# Mutating a minibinder against a flavin reductase-like protein

The surface this binder covers is a patchwork of loops, short stretches of strand and helices, mixing exposed backbone with aromatic and charged side chains. It belongs to a flavin reductase-like domain-containing protein from Bacillota, and the minibinder facing it has 83 residues.

Target: MSEEILRKLSYGMYIISTWDQGRPTGCAANSVMQITASPAAVLVSINHKHYTRGCIDRAGSFAVSVLAGDSDPELIRIFGFQSGREINKFAEASYRIEGHLPIILDCCGYLTCKVTDRMETATHTLFLGEVQETGVFGERQPMTYEDYRKNIKH

Starting binder: MKKSFSDIDPSQILVKQDYPDATVYVVREDDGSLYYYVVLDDGRVFKFGAMEINLEDDVDEDELLAAMDKNPGLKKILSELLN

Modelled complex:
Amino acid sequence: MSEEILRKLSYGMYIISTWDQGRPTGCAANSVMQITASPAAVLVSINHKHYTRGCIDRAGSFAVSVLAGDSDPELIRIFGFQSGREINKFAEASYRIEGHLPIILDCCGYLTCKVTDRMETATHTLFLGEVQETGVFGERQPMTYEDYRKNIKH
Amino acid sequence: MKKSFSDIDPSQILVKQDYPDATVYVVREDDGSLYYYVVLDDGRVFKFGAMEINLEDDVDEDELLAAMDKNPGLKKILSELLN
Repeated sequence: MSEEILRKLSYGMYIISTWDQGRPTGCAANSVMQITASPAAVLVSINHKHYTRGCIDRAGSFAVSVLAGDSDPELIRIFGFQSGREINKFAEASYRIEGHLPIILDCCGYLTCKVTDRMETATHTLFLGEVQETGVFGERQPMTYEDYRKNIKH
Repeated sequence: MKKSFSDIDPSQILVKQDYPDATVYVVREDDGSLYYYVVLDDGRVFKFGAMEINLEDDVDEDELLAAMDKNPGLKKILSELLN
């Protein structure tokens, strides 16, 4: 089966963050979609093997930081190429607490979400999040997954 | 430590890098998840938690080597295992 068309789906780039029993943790993902507008709700897809998934499940909440095209590429390496099981990723990233959740400062802005439902697939948990608070950090262009592919992989 | 690393198919090893007294491998397991395996010269093996990027199907080997070289969590673990 050709999978070429799957690579033509469009995504942003995000840091998904939550609490790990009083310390912040998170992961890098392209798998965020707004599902409804009123009330605002988003869906995030997190691999079963990722440390952040269990933390979201336990915390019942998560934040989405929308990376900017000019965000420091170190954020993807810090959050994506290591596990929060071994380290506190937020020791190396500028962050703030908004709506009781850790959010990344070097981005376009953030959403905070309360988990209202979940669905299991063979490899990922889908979390449905009702948006609680939002913020915008200036006027930066959002990073796309295509930008990541062009700038990080080449 | 268990010798489970010896069961890894060589084709699952994406990159490796030598360090003093250790070699670190990046392995893609059957479900597509990416892991660091730290193999000490004395035969001990330590497996990291899965890398937390949901985009693993397009991973660039040069990107992985650069990420490994600059990874503070990996440096911390290597320091703890060798001391």

Every structure and binding outcome here is computed, not measured. Each mutant is built from, and compared with, the best design so far, called the reference. Mutated residues are always the binder's, and the partners they touch are the target's.

## 1. Positions 36 and 52

Tyrosine 36, hydrogen-bonded to the target's Phe81 backbone, goes to tryptophan, and glutamate 52 to aspartate. Glu52 forms a salt bridge with Lys89 and hydrogen bonds with Thr52 and nearby backbone.

The prediction marks this mutant as binding far worse, with no reliable placement on the target. The shorter aspartate may fall short of those partners, though tryptophan could also contribute.

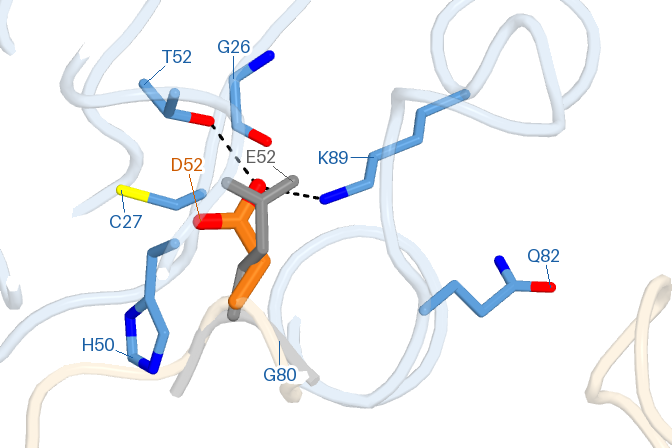
Glutamate 52 to aspartate near the target's His50, Thr52 and Lys89, with the old side chain gray, the new one orange and target residues blue. In every panel, a dashed line is a polar contact in that particular model; the text counts only contacts that most of the models share.

## 2. Positions 49 and 54

Glycine 49, whose backbone bonds to Glu86, becomes serine. Asparagine 54, hydrogen-bonded to Ser31 and the Ser45 backbone, becomes leucine.

At first pass, the pair seems to hurt predicted binding badly. No trustworthy complex emerges. Leucine's side chain cannot hydrogen-bond, and serine may crowd a spot suited to glycine.

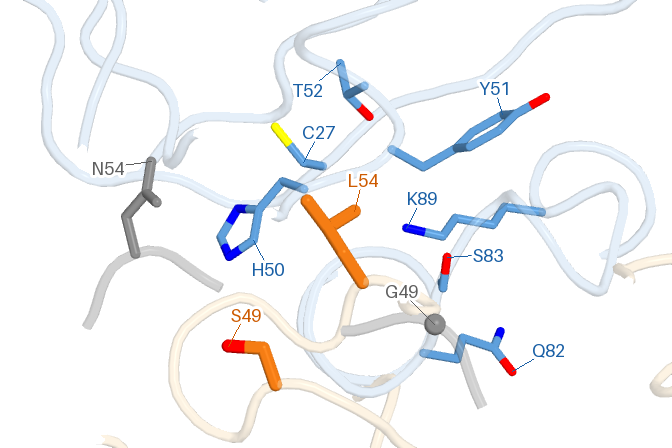
Asparagine 54 to leucine and glycine 49 to serine, overlaid on the earlier pose near His50, Tyr51 and Ser83.

## 3. Positions 63 and 77

Glutamate 63, which touches Phe81 and Ile152 and bonds to Tyr148, becomes leucine. So does isoleucine 77, which has no lasting partner.

Introduce these and you get a decline in predicted binding. Leu63 meets Ile76 and Phe81, but its bond to Tyr148 is gone, as is the binder's Asn54 bond to Ser31. Greasy contact seems a poor substitute for polar bonds here.

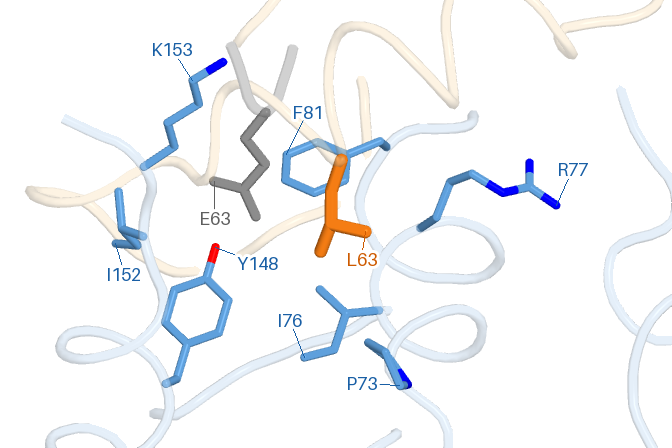
Glutamate 63 to leucine, with Ile76, Phe81 and Tyr148.

## 4. Positions 50 and 63

Alanine 50, resting against Lys49, changes to leucine, while glutamate 63, the partner of Tyr148, changes to glycine.

This mutant is classed as strongly affinity-reducing in the prediction, and its position is uncertain. Glycine sheds the side-chain contacts and may loosen the helix, while leucine may be too bulky.

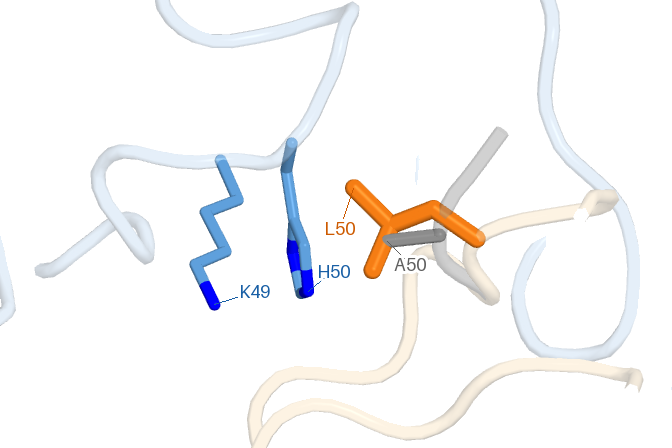
Alanine 50 to leucine, beside Lys49 and His50.

## 5. Positions 55 and 70

Leucine 55, lying against Met13, Asn30, Tyr145 and Tyr148, becomes tryptophan. Lysine 70, which pairs with Glu74 and contacts Arg77, becomes glutamine.

Here the computed binding is stronger than the reference's, so this mutant replaces it. Trp55 keeps leucine's partners and adds Ala28, Ala29, Ile76 and Phe81, while Gln70 only grazes the target. The likeliest explanation is that the large ring fills a roomy hydrophobic pocket, although the mutations are not tested separately.

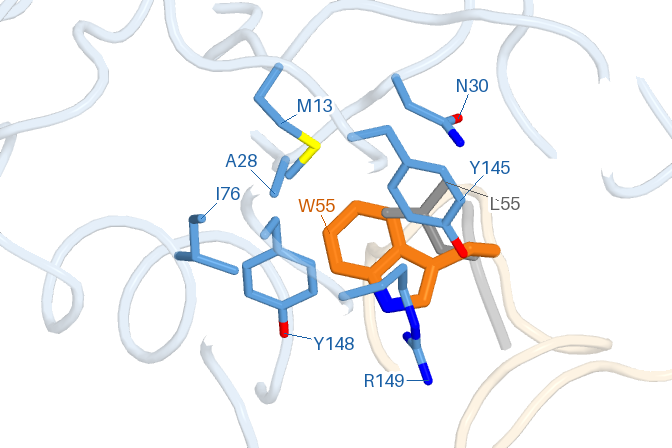
Leucine 55 to tryptophan, among Met13, Ile76, Tyr145 and Tyr148.

## 6. Positions 1 and 54

Methionine 1, with no regular target contact, goes to tryptophan. Asparagine 54, touching Ala29 and bonded to Ser31 and Ser45, goes to leucine.

These changes make the binder engage far worse in the model, leaving no dependable pose. Both Leu54 mutants behave this way, which points to asparagine's hydrogen bonds.

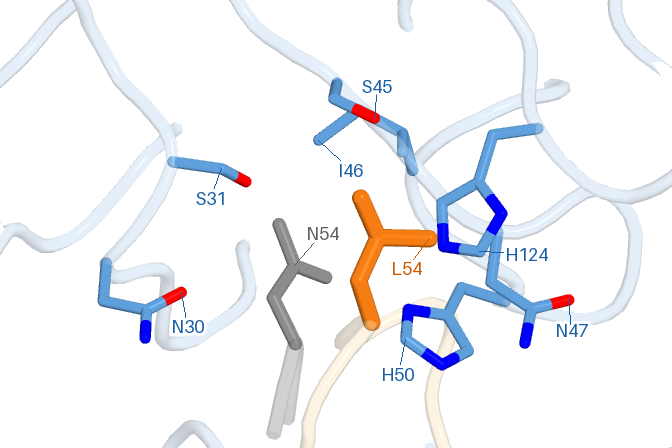
Asparagine 54 to leucine, overlaid on the earlier pose near Ser31, Ser45 and Asn47.

## 7. Positions 59 and 66

Valine 59, which leans on Phe81, becomes aspartate, and alanine 66, just brushing Arg77, becomes arginine.

A quick look suggests heavy damage to predicted binding. Asp59 gains a salt bridge with Lys153 and Arg66 finds no steady partner, while the binder's Trp55 loses Phe81. An exposed charge pair probably cannot repay the lost hydrophobic cover.

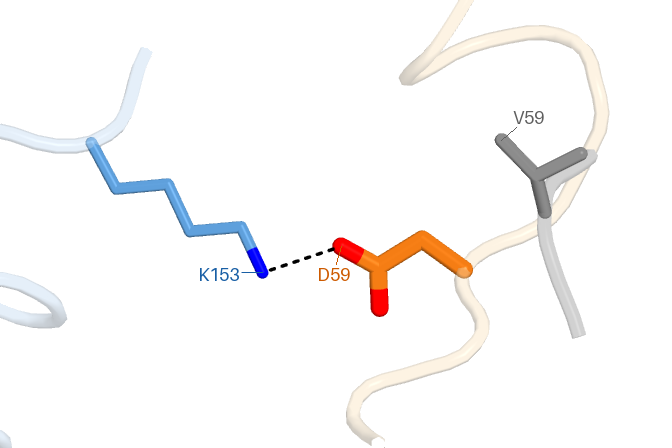
Valine 59 to aspartate near Lys153, with the old binder overlaid on the new pose.

## 8. Positions 53 and 73

Isoleucine 53, touching Gly80 and Phe81, changes to leucine. Glycine 73, at the fringe of Gln82 and Ile87, changes to glutamine.

Make both changes and predicted binding hardly shifts, so the reference stays. Leu53 touches the same pair, though without isoleucine's backbone bonds, and Gln73 reaches Glu86. Gains and losses may roughly cancel.

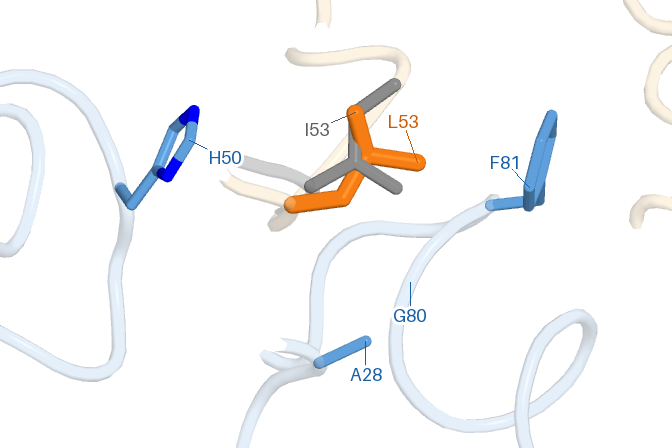
Isoleucine 53 to leucine, with His50, Gly80 and Phe81.

## 9. Positions 48 and 70

Phenylalanine 48, lying against Glu86, becomes serine. Glutamine 70, which skims Glu74 and Arg77, returns to lysine.

The predicted class is affinity-enhancing, and this becomes the reference. Neither new side chain makes much contact, but the binder's Pro72, Gly73 and Lys76 now engage Glu92, Gln82 and Glu86, respectively. Removing the ring may let that helix settle closer, though the restored lysine could share the credit.

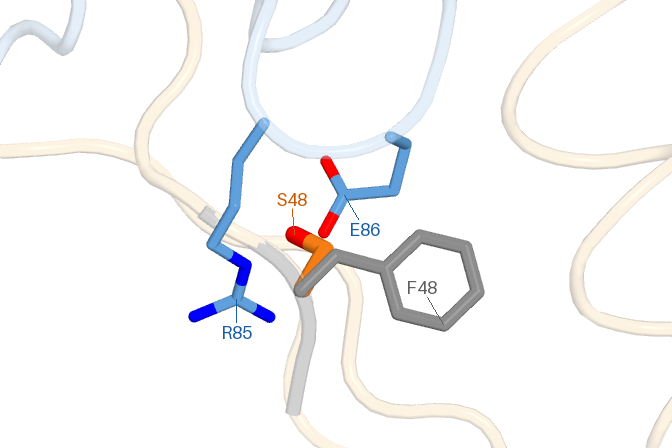
Phenylalanine 48 to serine, near Arg85 and Glu86.

## 10. Positions 53 and 59

Isoleucine 53 goes to tryptophan and valine 59 to glutamate. Both original residues touch Phe81, and Ile53 also bonds to His50 and Gly80 through its backbone.

This variant's modelled binding is much weaker than the reference's. Trp53 still meets Gly80 and Phe81 but loses the His50 bond, and Glu59 has no stable contact. Again, an acid at 59 seems ill suited to Phe81, and tryptophan's bulk may add strain.

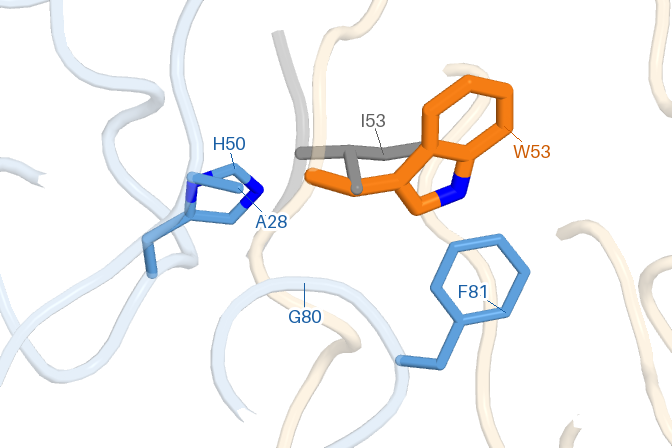
Isoleucine 53 to tryptophan, with His50, Gly80 and Phe81.

## 11. Positions 51 and 77

Methionine 51, which touches Phe81 and bonds through its backbone to His50, becomes alanine. Isoleucine 77, now against Glu86, becomes valine.

The model has this mutant binding far worse. Ala51 retains both partners, Val77 loses Glu86, and the binder's Asn54 trades Ser31 and Ser45 for Ala28 and Asn30. Smaller side chains may leave the loop less well supported.

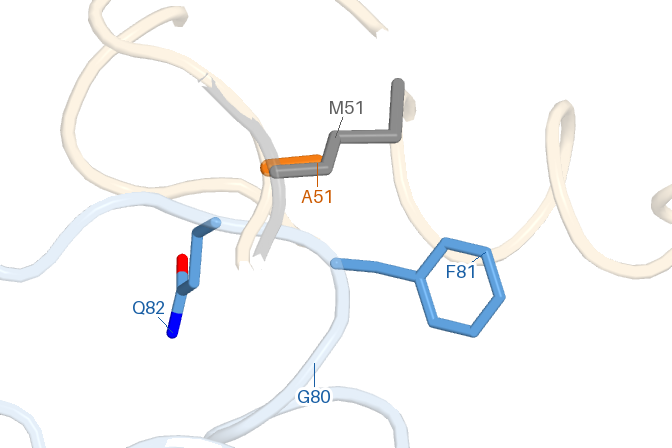
Methionine 51 to alanine, beside Gly80, Phe81 and Gln82.

## 12. Positions 36 and 56

Tyrosine 36, bonded to the Phe81 backbone, changes to tryptophan. Glutamate 56, bonded to Asn47 and His50, changes to glutamine.

On a quick reading, predicted binding suffers greatly. Trp36 preserves its bond, but Gln56 switches to His124, and the binder's Ser33 and Asn54 lose Asn47 and Ser31. Glutamate's charge may hold this polar network together, though both Trp36 mutants fare poorly too.

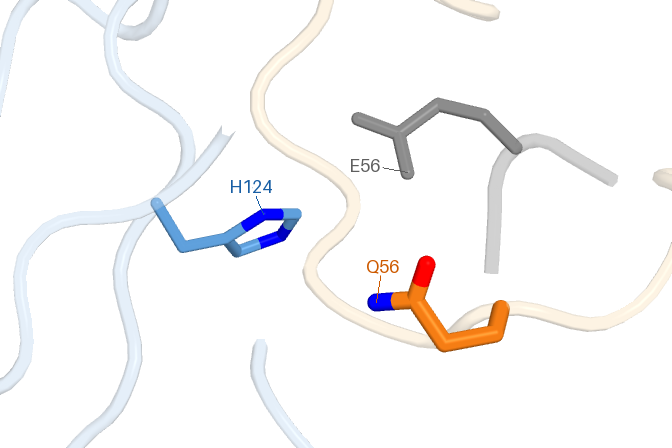
Glutamate 56 to glutamine near His124, with the old binder overlaid on the new pose.

## 13. Positions 49 and 66

Glycine 49, the backbone partner of Glu86, becomes asparagine. Alanine 66, in faint contact with Arg77 and Lys153, becomes aspartate.

Together they bring a steep fall in predicted binding, with no credible docking. As with serine, position 49 may lack room for a side chain, although charges at 66 have also accompanied two large losses.

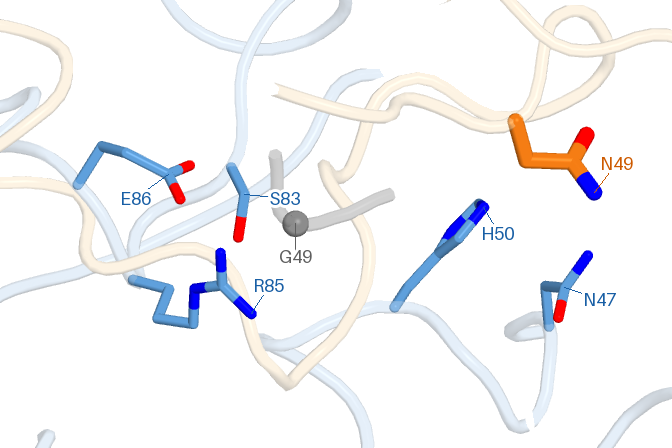
Glycine 49 to asparagine, overlaid on the earlier pose near His50, Arg85 and Glu86.

## 14. Positions 48 and 73

Serine 48, at the edge of Arg85 and Glu86, goes to leucine. So does glycine 73, whose backbone bonds to Gln82.

The computed verdict is sharply affinity-reducing. Neither leucine holds a contact, and the binder's Lys47 and Pro72 let go of Arg85 and Ile87. Renewed bulk at 48 may undo the closer fit, with Leu73 possibly contributing.

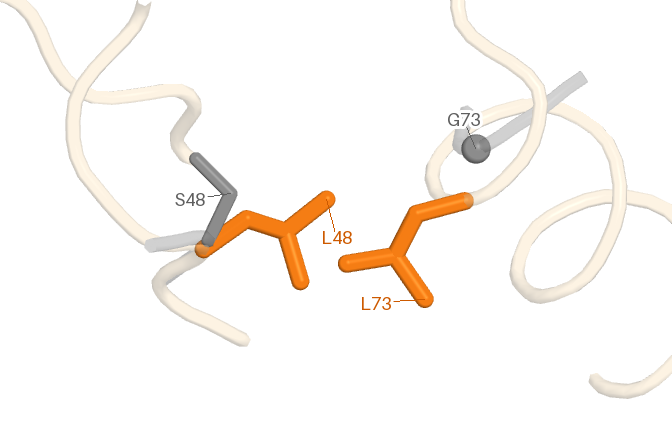
Glycine 73 to leucine and serine 48 to leucine, with the old binder overlaid on the new pose and no target residue near enough to draw.

## 15. Positions 35 and 47

Tyrosine 35, which grazes Lys49, becomes aspartate. Lysine 47, bonded through its backbone to Arg85, becomes glutamate.

Binding for this variant is predicted to be weaker than the reference's. Glu47 keeps the backbone bond, Asp35 finds no partner, and the binder's Ser33 loses Asn47. These small contact changes do not clearly explain the decline.

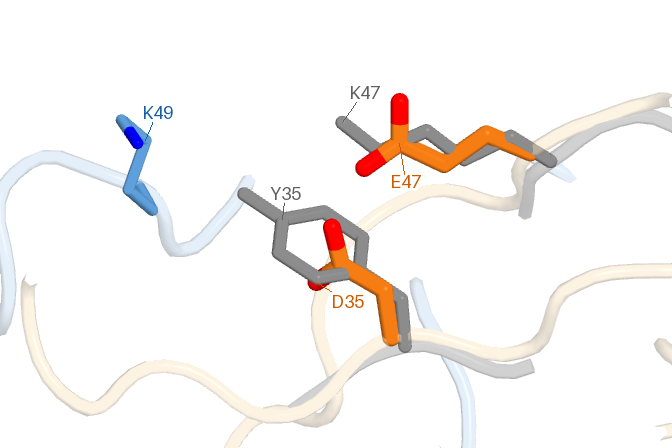
Lysine 47 to glutamate and tyrosine 35 to aspartate, with the target's Lys49.

## 16. Positions 52 and 77

Glutamate 52, linked to Thr52, Lys89 and surrounding backbone, changes to tyrosine, as does isoleucine 77, the neighbor of Glu86.

The modelled result is far worse binding, with no convincing arrangement of the chains. A bulky, neutral ring probably cannot replace a carboxylate in that polar site.

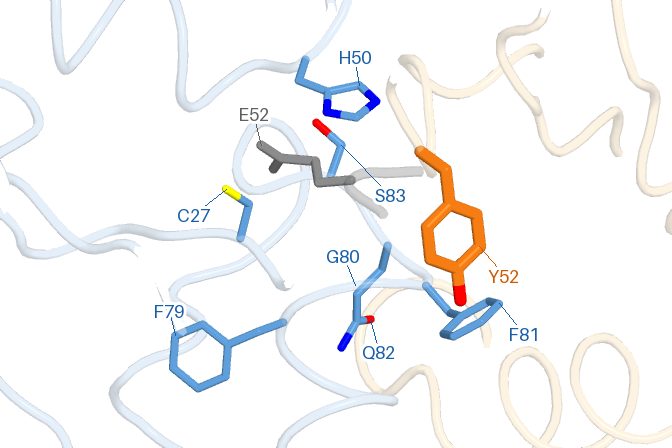
Glutamate 52 to tyrosine, overlaid on the earlier pose near Cys27, His50 and Gly80.

## 17. Positions 51 and 52

Methionine 51, against Phe81, becomes glutamate, and glutamate 52, paired with Lys89, becomes aspartate.

Predicted binding appears badly hurt, and the binder's placement is again unresolved. Aspartate keeps the charge, so reach probably matters too, while Glu51 would put an acid beside an aromatic ring.

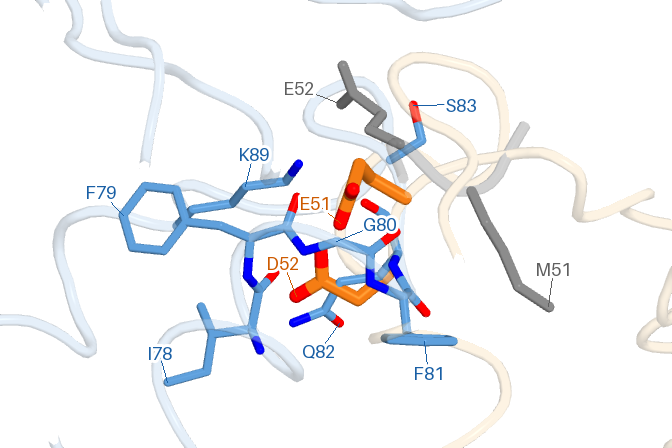
Glutamate 52 to aspartate and methionine 51 to glutamate, overlaid on the earlier pose near Phe81 and Lys89.

## 18. Positions 50 and 73

Alanine 50, beside Lys49, goes to glutamate, and glycine 73, bonded to Gln82, goes to leucine.

Add these and you get a large drop in predicted binding. Glu50 touches Lys49 and His50 without forming a salt bridge, and Leu73 keeps its bond while reaching Glu86 and Ile87. However, the binder's Ser33 loses Asn47 and Lys49, and its Asn54 loses Ser31, suggesting that the added bulk displaces the loop.

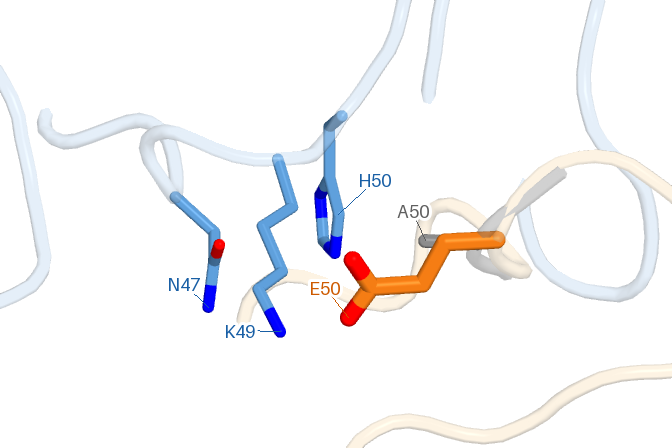
Alanine 50 to glutamate, with Asn47, Lys49 and His50.

## What this target wants

The best design is mutant 9, which carries leucine 55 to tryptophan and phenylalanine 48 to serine, with lysine restored at 70. It is predicted to bind far better than the start, through a confidently modelled interface.

Final binder: MKKSFSDIDPSQILVKQDYPDATVYVVREDDGSLYYYVVLDDGRVFKSGAMEINWEDDVDEDELLAAMDKNPGLKKILSELLN

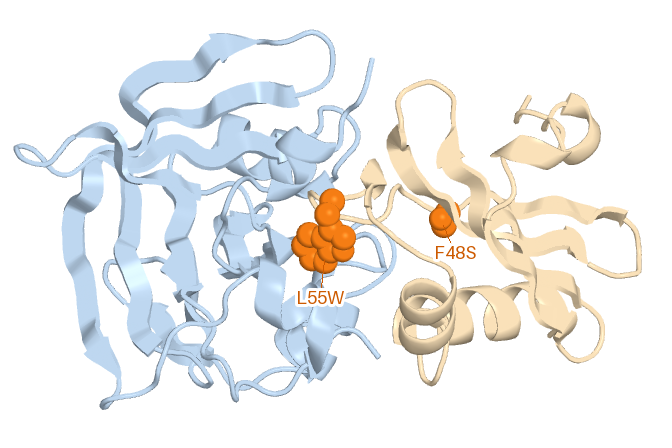
The final complex, with the target pale blue, the binder pale orange and side chains that differ from the start as orange spheres.

Because mutations come in pairs, individual preferences remain inferences. The predictions favor an interface carried by the binder's loop from 49 to 56. Glu52 supplies a long acid for the target's Thr52 and Lys89, Asn54 an amide for Ser31 and Ser45, and Glu56 an acid for Asn47 and His50. Trp55 offers a large aromatic to the pocket lined by Met13, Ile76, Tyr145 and Tyr148.

Around the target's Phe81, the predictions favor hydrophobic residues at binder positions 51, 53 and 59, with Glu63 bonding to Tyr148 nearby. They also favor small residues at 48 to 50. Avoid bulk there, acids at 59, and any trade of the loop's hydrogen bonds for extra greasy contact.